The binder covered a surface made from two stretches of the target, an antitoxin Xre/MbcA/ParS toxin-binding domain-containing protein from an unclassified Acidovorax. One was a run of helix and loop in the middle of the chain, and the other was the end of the last helix with its short tail. Both mixed acidic, aromatic and aliphatic side chains.

Target sequence: MNRHSESPENVPTPSHANADTKLDTAVTERTLLQRDLFLRAAEVFGSEGPMWMAKPHDLLNGKSPKEHATNEAGCSKVRQILNSIEYGGVV

Starting binder, a 118-residue nanobody: QVQLVESGGGLVQPGGSLRLSCVASGFTISIGGTNWFRQAPGKEREFVAGVGGASGRTYYADSVKGRFTVSRDDAKNTVYLQMNSLKPEDTGVYYCKRLGPYSGAELWGQGTQVTVSS

Predicted starting complex, target first:
Amino acid sequence: MNRHSESPENVPTPSHANADTKLDTAVTERTLLQRDLFLRAAEVFGSEGPMWMAKPHDLLNGKSPKEHATNEAGCSKVRQILNSIEYGGVV
Amino acid sequence: QVQLVESGGGLVQPGGSLRLSCVASGFTISIGGTNWFRQAPGKEREFVAGVGGASGRTYYADSVKGRFTVSRDDAKNTVYLQMNSLKPEDTGVYYCKRLGPYSGAELWGQGTQVTVSS
């Protein structure tokens, strides 16, 4: 059974193990990327960091930073926003 | 309603000192960073110095390192800019700025004039 078999690359091996391993790897990578964002948010907002990561943001089209940061590009955007807040934006 | 208000500017001779204040109203100054910018006549605003939010980390433009010190007093909801060894090229209107944490919108003060002249 292929949960994400919109792509042929989602076929498991013994099919389950490969599919499960690939999903576990992706979750682990996202968790590590988001951990760095939560640490950065704590530097900017202190104890309010987790709340900021969970609340909608206008520059993310209403998604929270946590919801947006599902891959490197999303994490990079969230990191840019955090940097702008700390450094007072561009100029 | 949120605002930033600068004060402490004035006329000072080269080599002199001034301390600027940036008072925040309607939000907590330590949530998010606060930065100082300046604008000389006929020039664009340029970054001067800033202090991070919870980290309290400070950072400075190369032109002011060693002469200017930024600090923050959370009890007074205020960021300061101590300017020492002032030079004529430091003349300008000084603004404090921050971004809305959930909007990305810029919040600027009205500015305070600093004039360094013989």

Every structure here was predicted, and every verdict on binding was computed from those modelled interfaces rather than measured. Numbering is sequential along each chain and follows no antibody scheme. Residues belong to the binder unless marked as the target's.

At the start, the binder's CDR1 loop met target V44, F45, I85 and Y87. CDR2 lay against target E43 to F45, E86 and Y87, while CDR3 reached from target W52 and D58 across to S84 and G88. This design served as the first running best.

## Mutant 1: G32T, S55R

In the G32T/S55R variant, the binder's predicted hold on the target was far weaker. G32 in CDR1 had made a backbone hydrogen bond with target V44, and S55 in CDR2 had bonded to target E43 and E86. The mutant could not be placed reliably. Larger side chains may have crowded these close approaches, though neither mutation was tested alone.

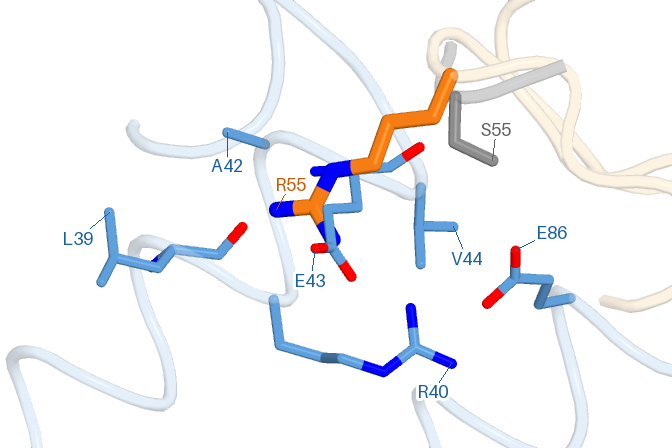
S55R overlaid on the earlier pose near target E43, V44 and E86, with the old side chain gray, the new one orange and target residues blue. Each close-up shows one of several predicted models, with close polar atoms joined by dashes; only those that persist from model to model count as bonds in the text.

## Mutant 2: G53I, R57M, S103Y

Carrying G53I, R57M and S103Y, the modelled complex appeared much less stable than the running best. R57 had formed salt bridges with target E43 and E86, whereas G53 and S103 had only grazed the surface. Methionine cannot form those bridges, and the other mutations added considerable bulk. With no dependable pose, the cause remained open.

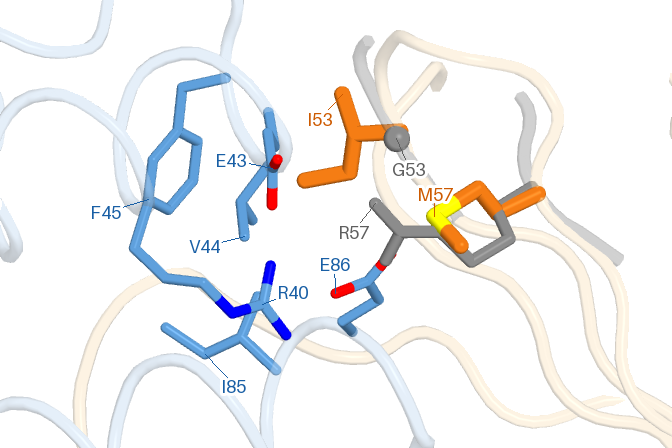
G53I and R57M laid onto the earlier pose, near target R40, E43, V44 and E86.

## Mutant 3: I29L, G33A, S55R

As a result of I29L, G33A and S55R, predicted affinity decreased sharply. Position 29 had no lasting contact in either design. A33 lost the backbone hydrogen bond that glycine had made with target I85, R55 kept none of serine's contacts, and A54 came away from target F45. Arginine might seem suited to nearby glutamates, but here it engaged neither.

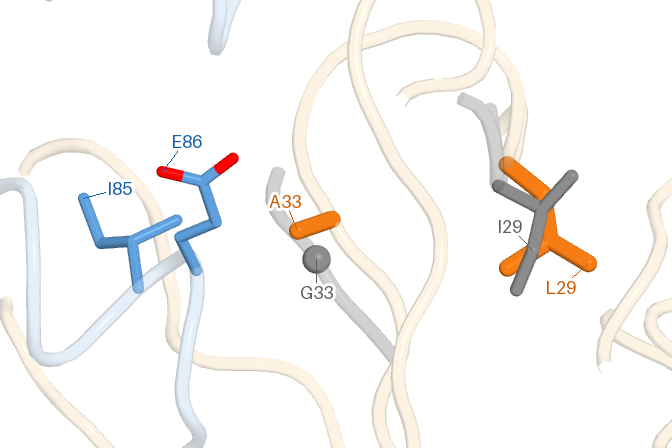
G33A and I29L, shown with target I85 and E86.

## Mutant 4: G32Y, N35Y

In the G32Y/N35Y variant, the computed hold on the target was much weaker. G32 had bonded to target V44, while N35 had rested against target Y87 and hydrogen-bonded to its backbone. No credible binding arrangement emerged. Two added rings may have been too much for a loop lying so near the target's main chain.

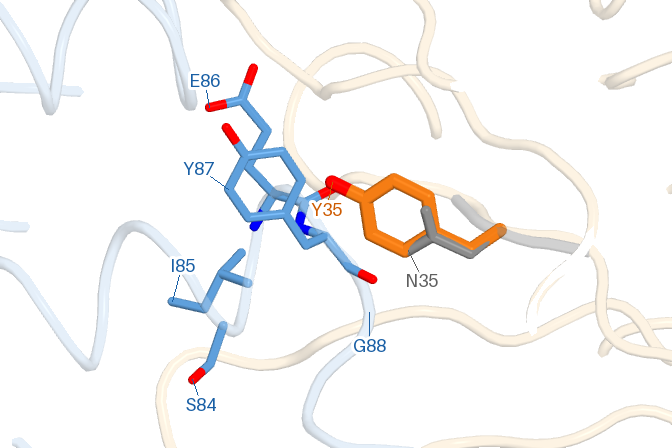
N35Y superimposed on the earlier pose, beside target S84 through G88.

## Mutant 5: G33D, G53R

With G33D and G53R, the predicted complex appeared far less stable than the running best. G33 had paired with the backbone of target I85, and G53 had brushed target E43 and V44. Both gained size and charge while losing glycine's backbone freedom. Any of these changes could have mattered, since the mutant's placement was too uncertain to interpret.

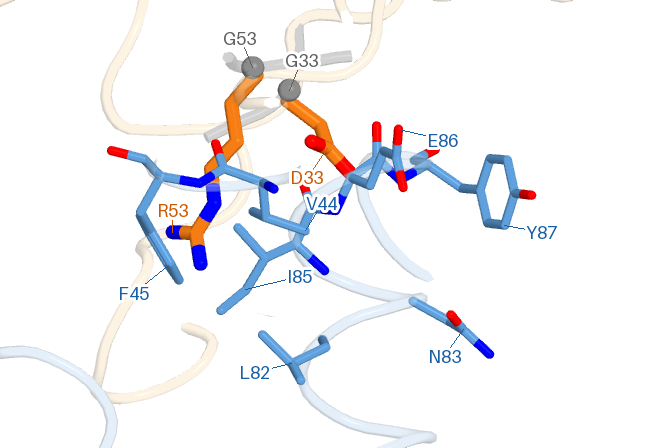
G53R and G33D laid onto the earlier pose, with target V44, F45, I85 and E86.

## Mutant 6: S55D, S103D

After S55D and S103D, predicted affinity roughly held, although the binder shifted. D55 left target E43 and hydrogen-bonded with target E86 and Y87, bringing its negative charge near the glutamate's. D103 only skimmed target L59. G33 and N35 gained contacts toward the target's tail, perhaps offsetting the backbone bonds lost with target E43 and V44. The starting design remained the running best.

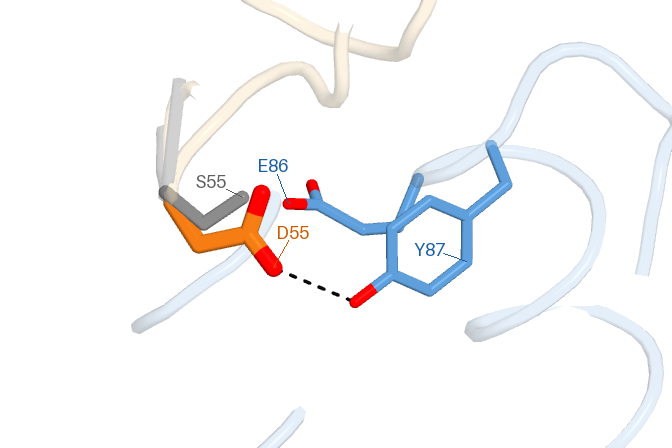
S55D beside target E86 and Y87, with the old binder laid onto the new pose.

## Mutant 7: R57I, S103T

In the R57I/S103T variant, the binder's predicted hold was stronger. I57 gave up the salt bridges to target E43 and E86, but also removed a positive charge near target R40. T103 in CDR3 settled against target D58, which serine had scarcely reached.

Elsewhere, G53 and Y59 gained hydrogen bonds to target E86 and Y87, while G32, N35 and A54 lost contacts. Threonine's extra methyl may have helped, but its effect was not isolated. Both mutations were carried forward.

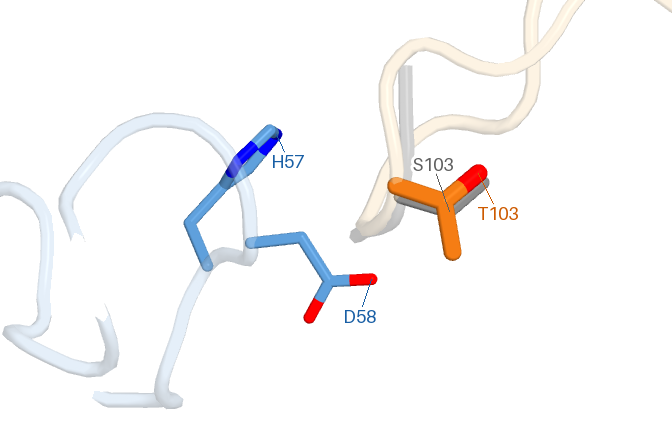
S103T next to target H57 and D58.

## Mutant 8: G56D

Carrying G56D, the modelled complex appeared far less stable than the new running best. G56 in CDR2 had made no consistent contact, and aspartate only brushed target E86. Over in CDR3, P101 lost its bond to target H57 and T103 parted from target D58. The loop may have needed glycine's flexibility, or the acidic surface may have repelled the new charge; the contacts did not settle which.

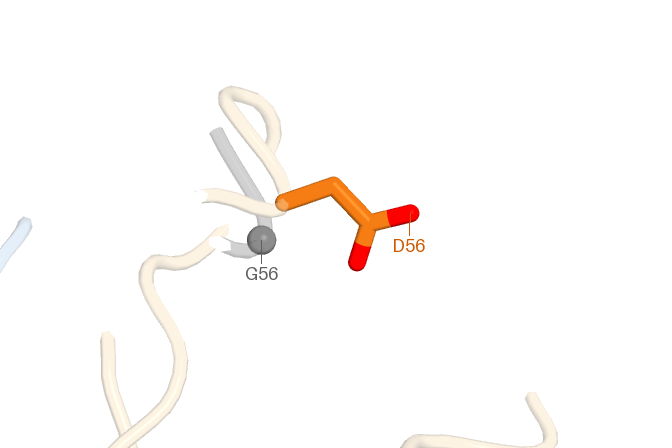
G56D, with no target residue near enough to be drawn.

## Mutant 9: V51N, S55H, Y102A

As a result of V51N, S55H and Y102A, computed affinity fell steeply. V51 had been marginal to the interface, S55 had bonded to target E86, and Y102 had lain against target W52 and K55. Removing that aromatic ring was a plausible cause, but the mutant gave no trustworthy pose in which to check.

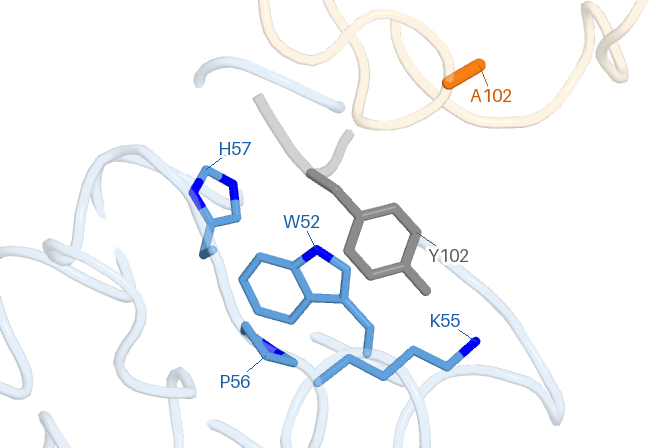
Y102A overlaid on the earlier pose, near target W52, K55, P56 and H57.

## Mutant 10: G52K, S55N, Y59L

In the variant with G52K, S55N and Y59L, the modelled hold on the target was weaker. Where glycine had hardly touched, K52 formed a salt bridge with target E86 and a hydrogen bond with target Y87. Binder L59 still leaned on that tyrosine. However, positions 53 and 55 lost their hydrogen bonds to target E86, as did K97 to target G88. The new charge pair apparently did not repay those losses.

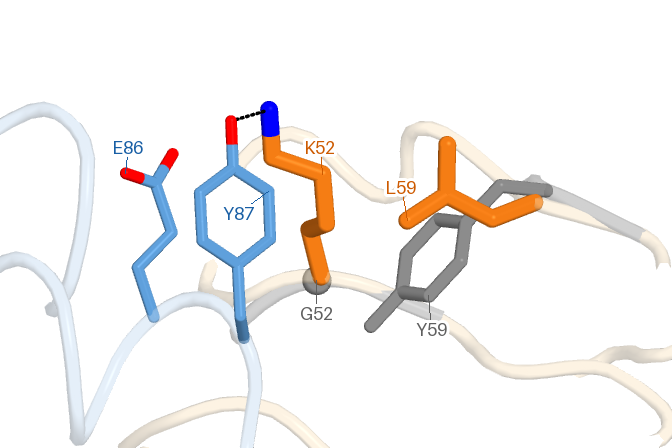
Y59L and G52K beside target E86 and Y87, with the old binder laid onto the new pose.

## Mutant 11: I31T, I57R, Y59H

Carrying I31T, I57R and Y59H, the predicted complex appeared more stable than the running best. The restored R57 again bridged target E43 and E86, and A54 recovered its backbone bond with target E43. H59 stayed against target Y87 without tyrosine's hydrogen bond, and T31 largely withdrew from target F45. Contacts from F47 to target V90 and from G53 to target E86 also disappeared.

Improvements had now accompanied both the removal and the return of R57, so its value may have depended on the other mutations. This mutant became the running best.

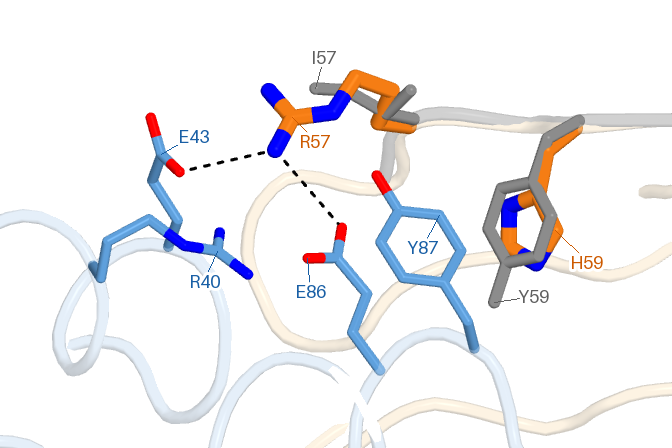
Y59H and I57R with target R40, E43, E86 and Y87, the old binder superimposed on the new pose.

## Mutant 12: G32A, L99P, Y102G

With G32A, L99P and Y102G, expected affinity decreased greatly. In the running best, G32 had bonded to target V44, L99 had nestled against target S84, I85 and G88, and Y102 had covered target W52 and K55. No reliable pose was found. Proline restricts the backbone and glycine offers no side chain, so CDR3 may have lost both shape and packing surface.

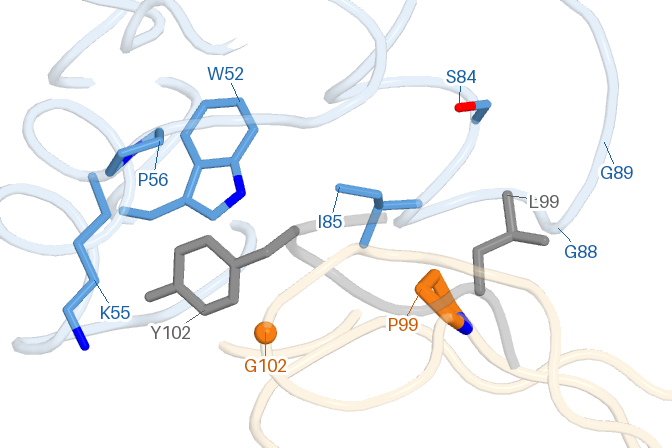
Y102G and L99P laid onto the earlier pose, among target W52, K55, S84, I85 and G88.

## Mutant 13: L99I

In the L99I variant, the binder's computed hold on the target was stronger. Isoleucine touched the same target residues as leucine, S84, I85 and G88, while T103 eased away from target D58. The gain belonged to this single mutation, yet the contacts did not explain it. Branching nearer the backbone may have improved the fit or steadied CDR3. L99I was carried forward.

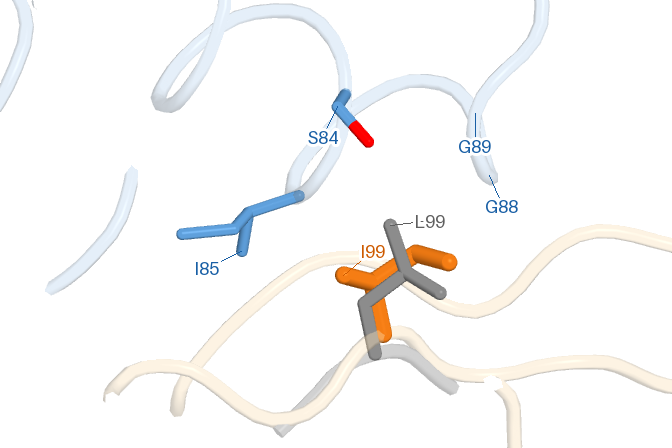
L99I with target S84, I85, G88 and G89.

## Mutant 14: G53F, I99F, Y102F

Carrying G53F, I99F and Y102F, the modelled complex appeared much less stable than the running best. G53 had sat lightly by target E43 and V44, I99 against target I85, and Y102 against target W52. The mutant could not be positioned with confidence. Since Y102F removed only a hydroxyl, the new rings at 53 and 99 seemed the likelier causes.

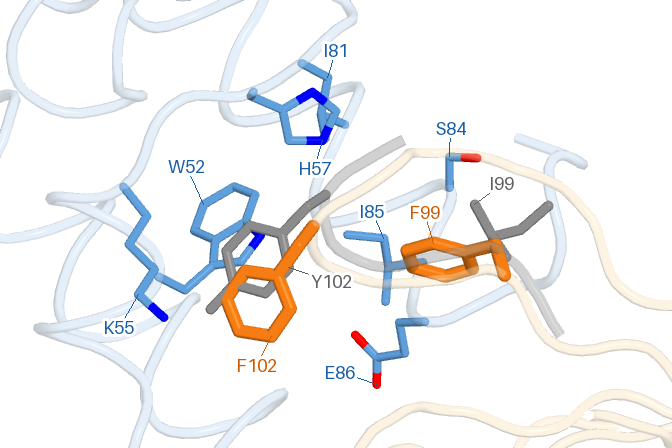
Y102F and I99F overlaid on the earlier pose, near target W52, K55, S84 and I85.

## Mutant 15: N35F, T103V

As a result of N35F and T103V, predicted affinity dropped sharply. N35 had been hydrogen-bonded to the backbone of target E86. Phenylalanine spread across target E86, Y87 and G88 but could not supply that bond, and V103 stayed peripheral. S55, R57 and Y102 gained contacts, while G32, K97 and P101 lost ones to target V44, G88 and H57, respectively. The ring may have disturbed how the loops were seated.

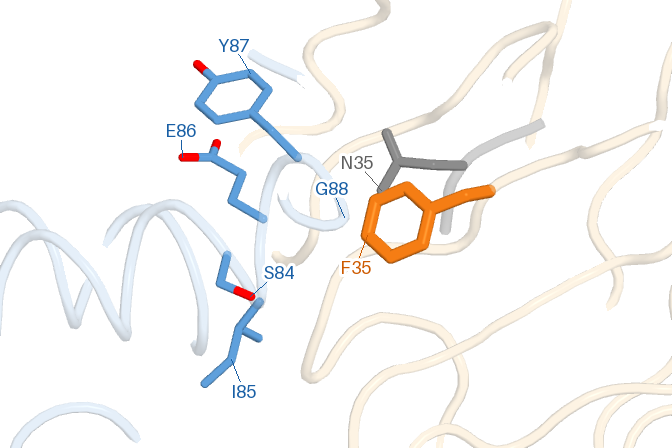
N35F alongside target S84 through G88.

## Mutant 16: T31W, N35V, G53Y

In the variant with T31W, N35V and G53Y, the predicted hold was far weaker. W31 pressed on target F45, which threonine had only grazed, and V35 met target Y87 and G88 without asparagine's hydrogen bond. Y53 made little contact, but its neighbor A54 lost its backbone bonds to target E43 and V44. Added nonpolar contact seemed a poor substitute for that pairing.

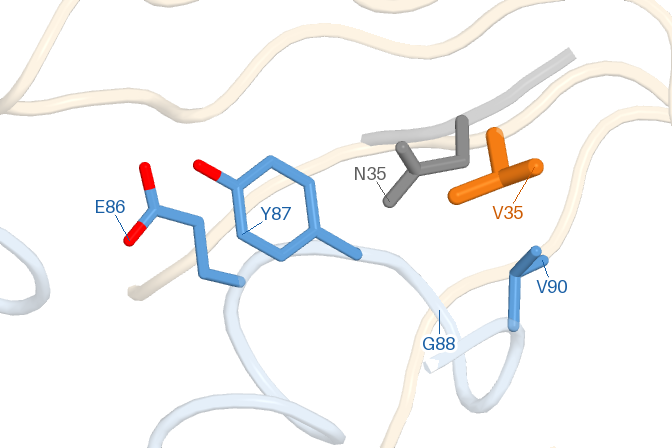
N35V near target E86, Y87, G88 and V90.

## Mutant 17: G33A, I99L, Y102L

With G33A, I99L and Y102L, the computed complex appeared far less stable than the running best. G33 had bonded to target I85, I99 had rested on the same residue, and Y102 had lain on target W52 and K55. No convincing pose remained. Leucine at 99 had supported a pose in earlier designs, so the added methyl at 33 or the missing ring at 102 probably mattered more.

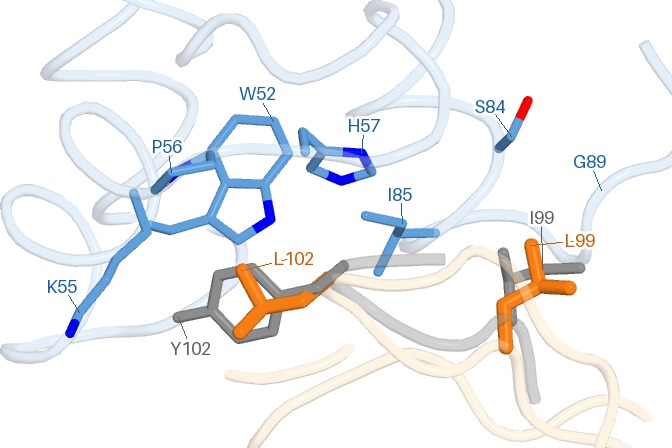
Y102L and I99L laid onto the earlier pose, with target W52, K55, S84 and I85.

## The resulting nanobody

The best design overall was mutant 13, which carried I31T, Y59H, L99I and S103T, with R57 changed and then restored. Its interface was confidently modelled, and its predicted binding was far better than that of the starting design.

Final sequence: QVQLVESGGGLVQPGGSLRLSCVASGFTISTGGTNWFRQAPGKEREFVAGVGGASGRTHYADSVKGRFTVSRDDAKNTVYLQMNSLKPEDTGVYYCKRIGPYTGAELWGQGTQVTVSS

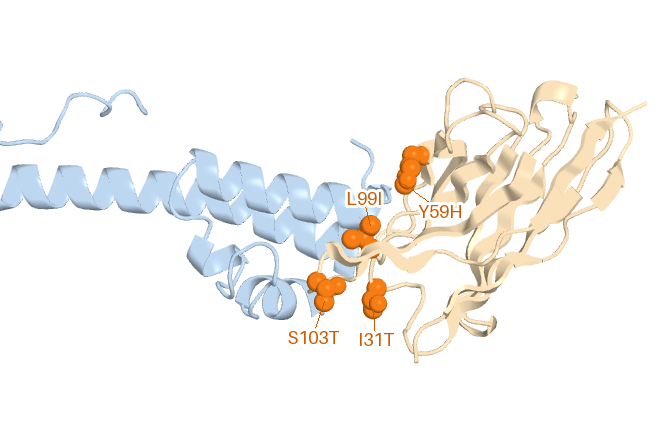
The whole final complex, with the target pale blue, the binder pale orange and the side chains that differ from the start as orange spheres.

The predictions favored a binder whose main chain could lie close to the target's, pairing G32 with target V44, G33 with target I85, and A54 and S55 with target E43. Around these bonds, the small polar N35 reached the backbone of target E86, H59 set a ring against target Y87, and framework F37 covered target V90. R57 paired with target E43 and E86, although one improved design managed without it.

In CDR3, the predictions favored an aliphatic side chain at 99 against target S84, I85 and G88. Isoleucine over leucine there was the only gain traced to a single mutation. The preferred design also kept K97 bonded to target G88, P101 on target F45, and the ring of Y102 on target W52 and K55.

The predictions argued against aspartate at 56 and against adding bulk at G32, G33 or G53. Every mutant that replaced one of those glycines, N35 or Y102 fared far worse, though only G56D was tested alone. Overall, the models favored small residues where the backbones met, with modest changes of shape around them.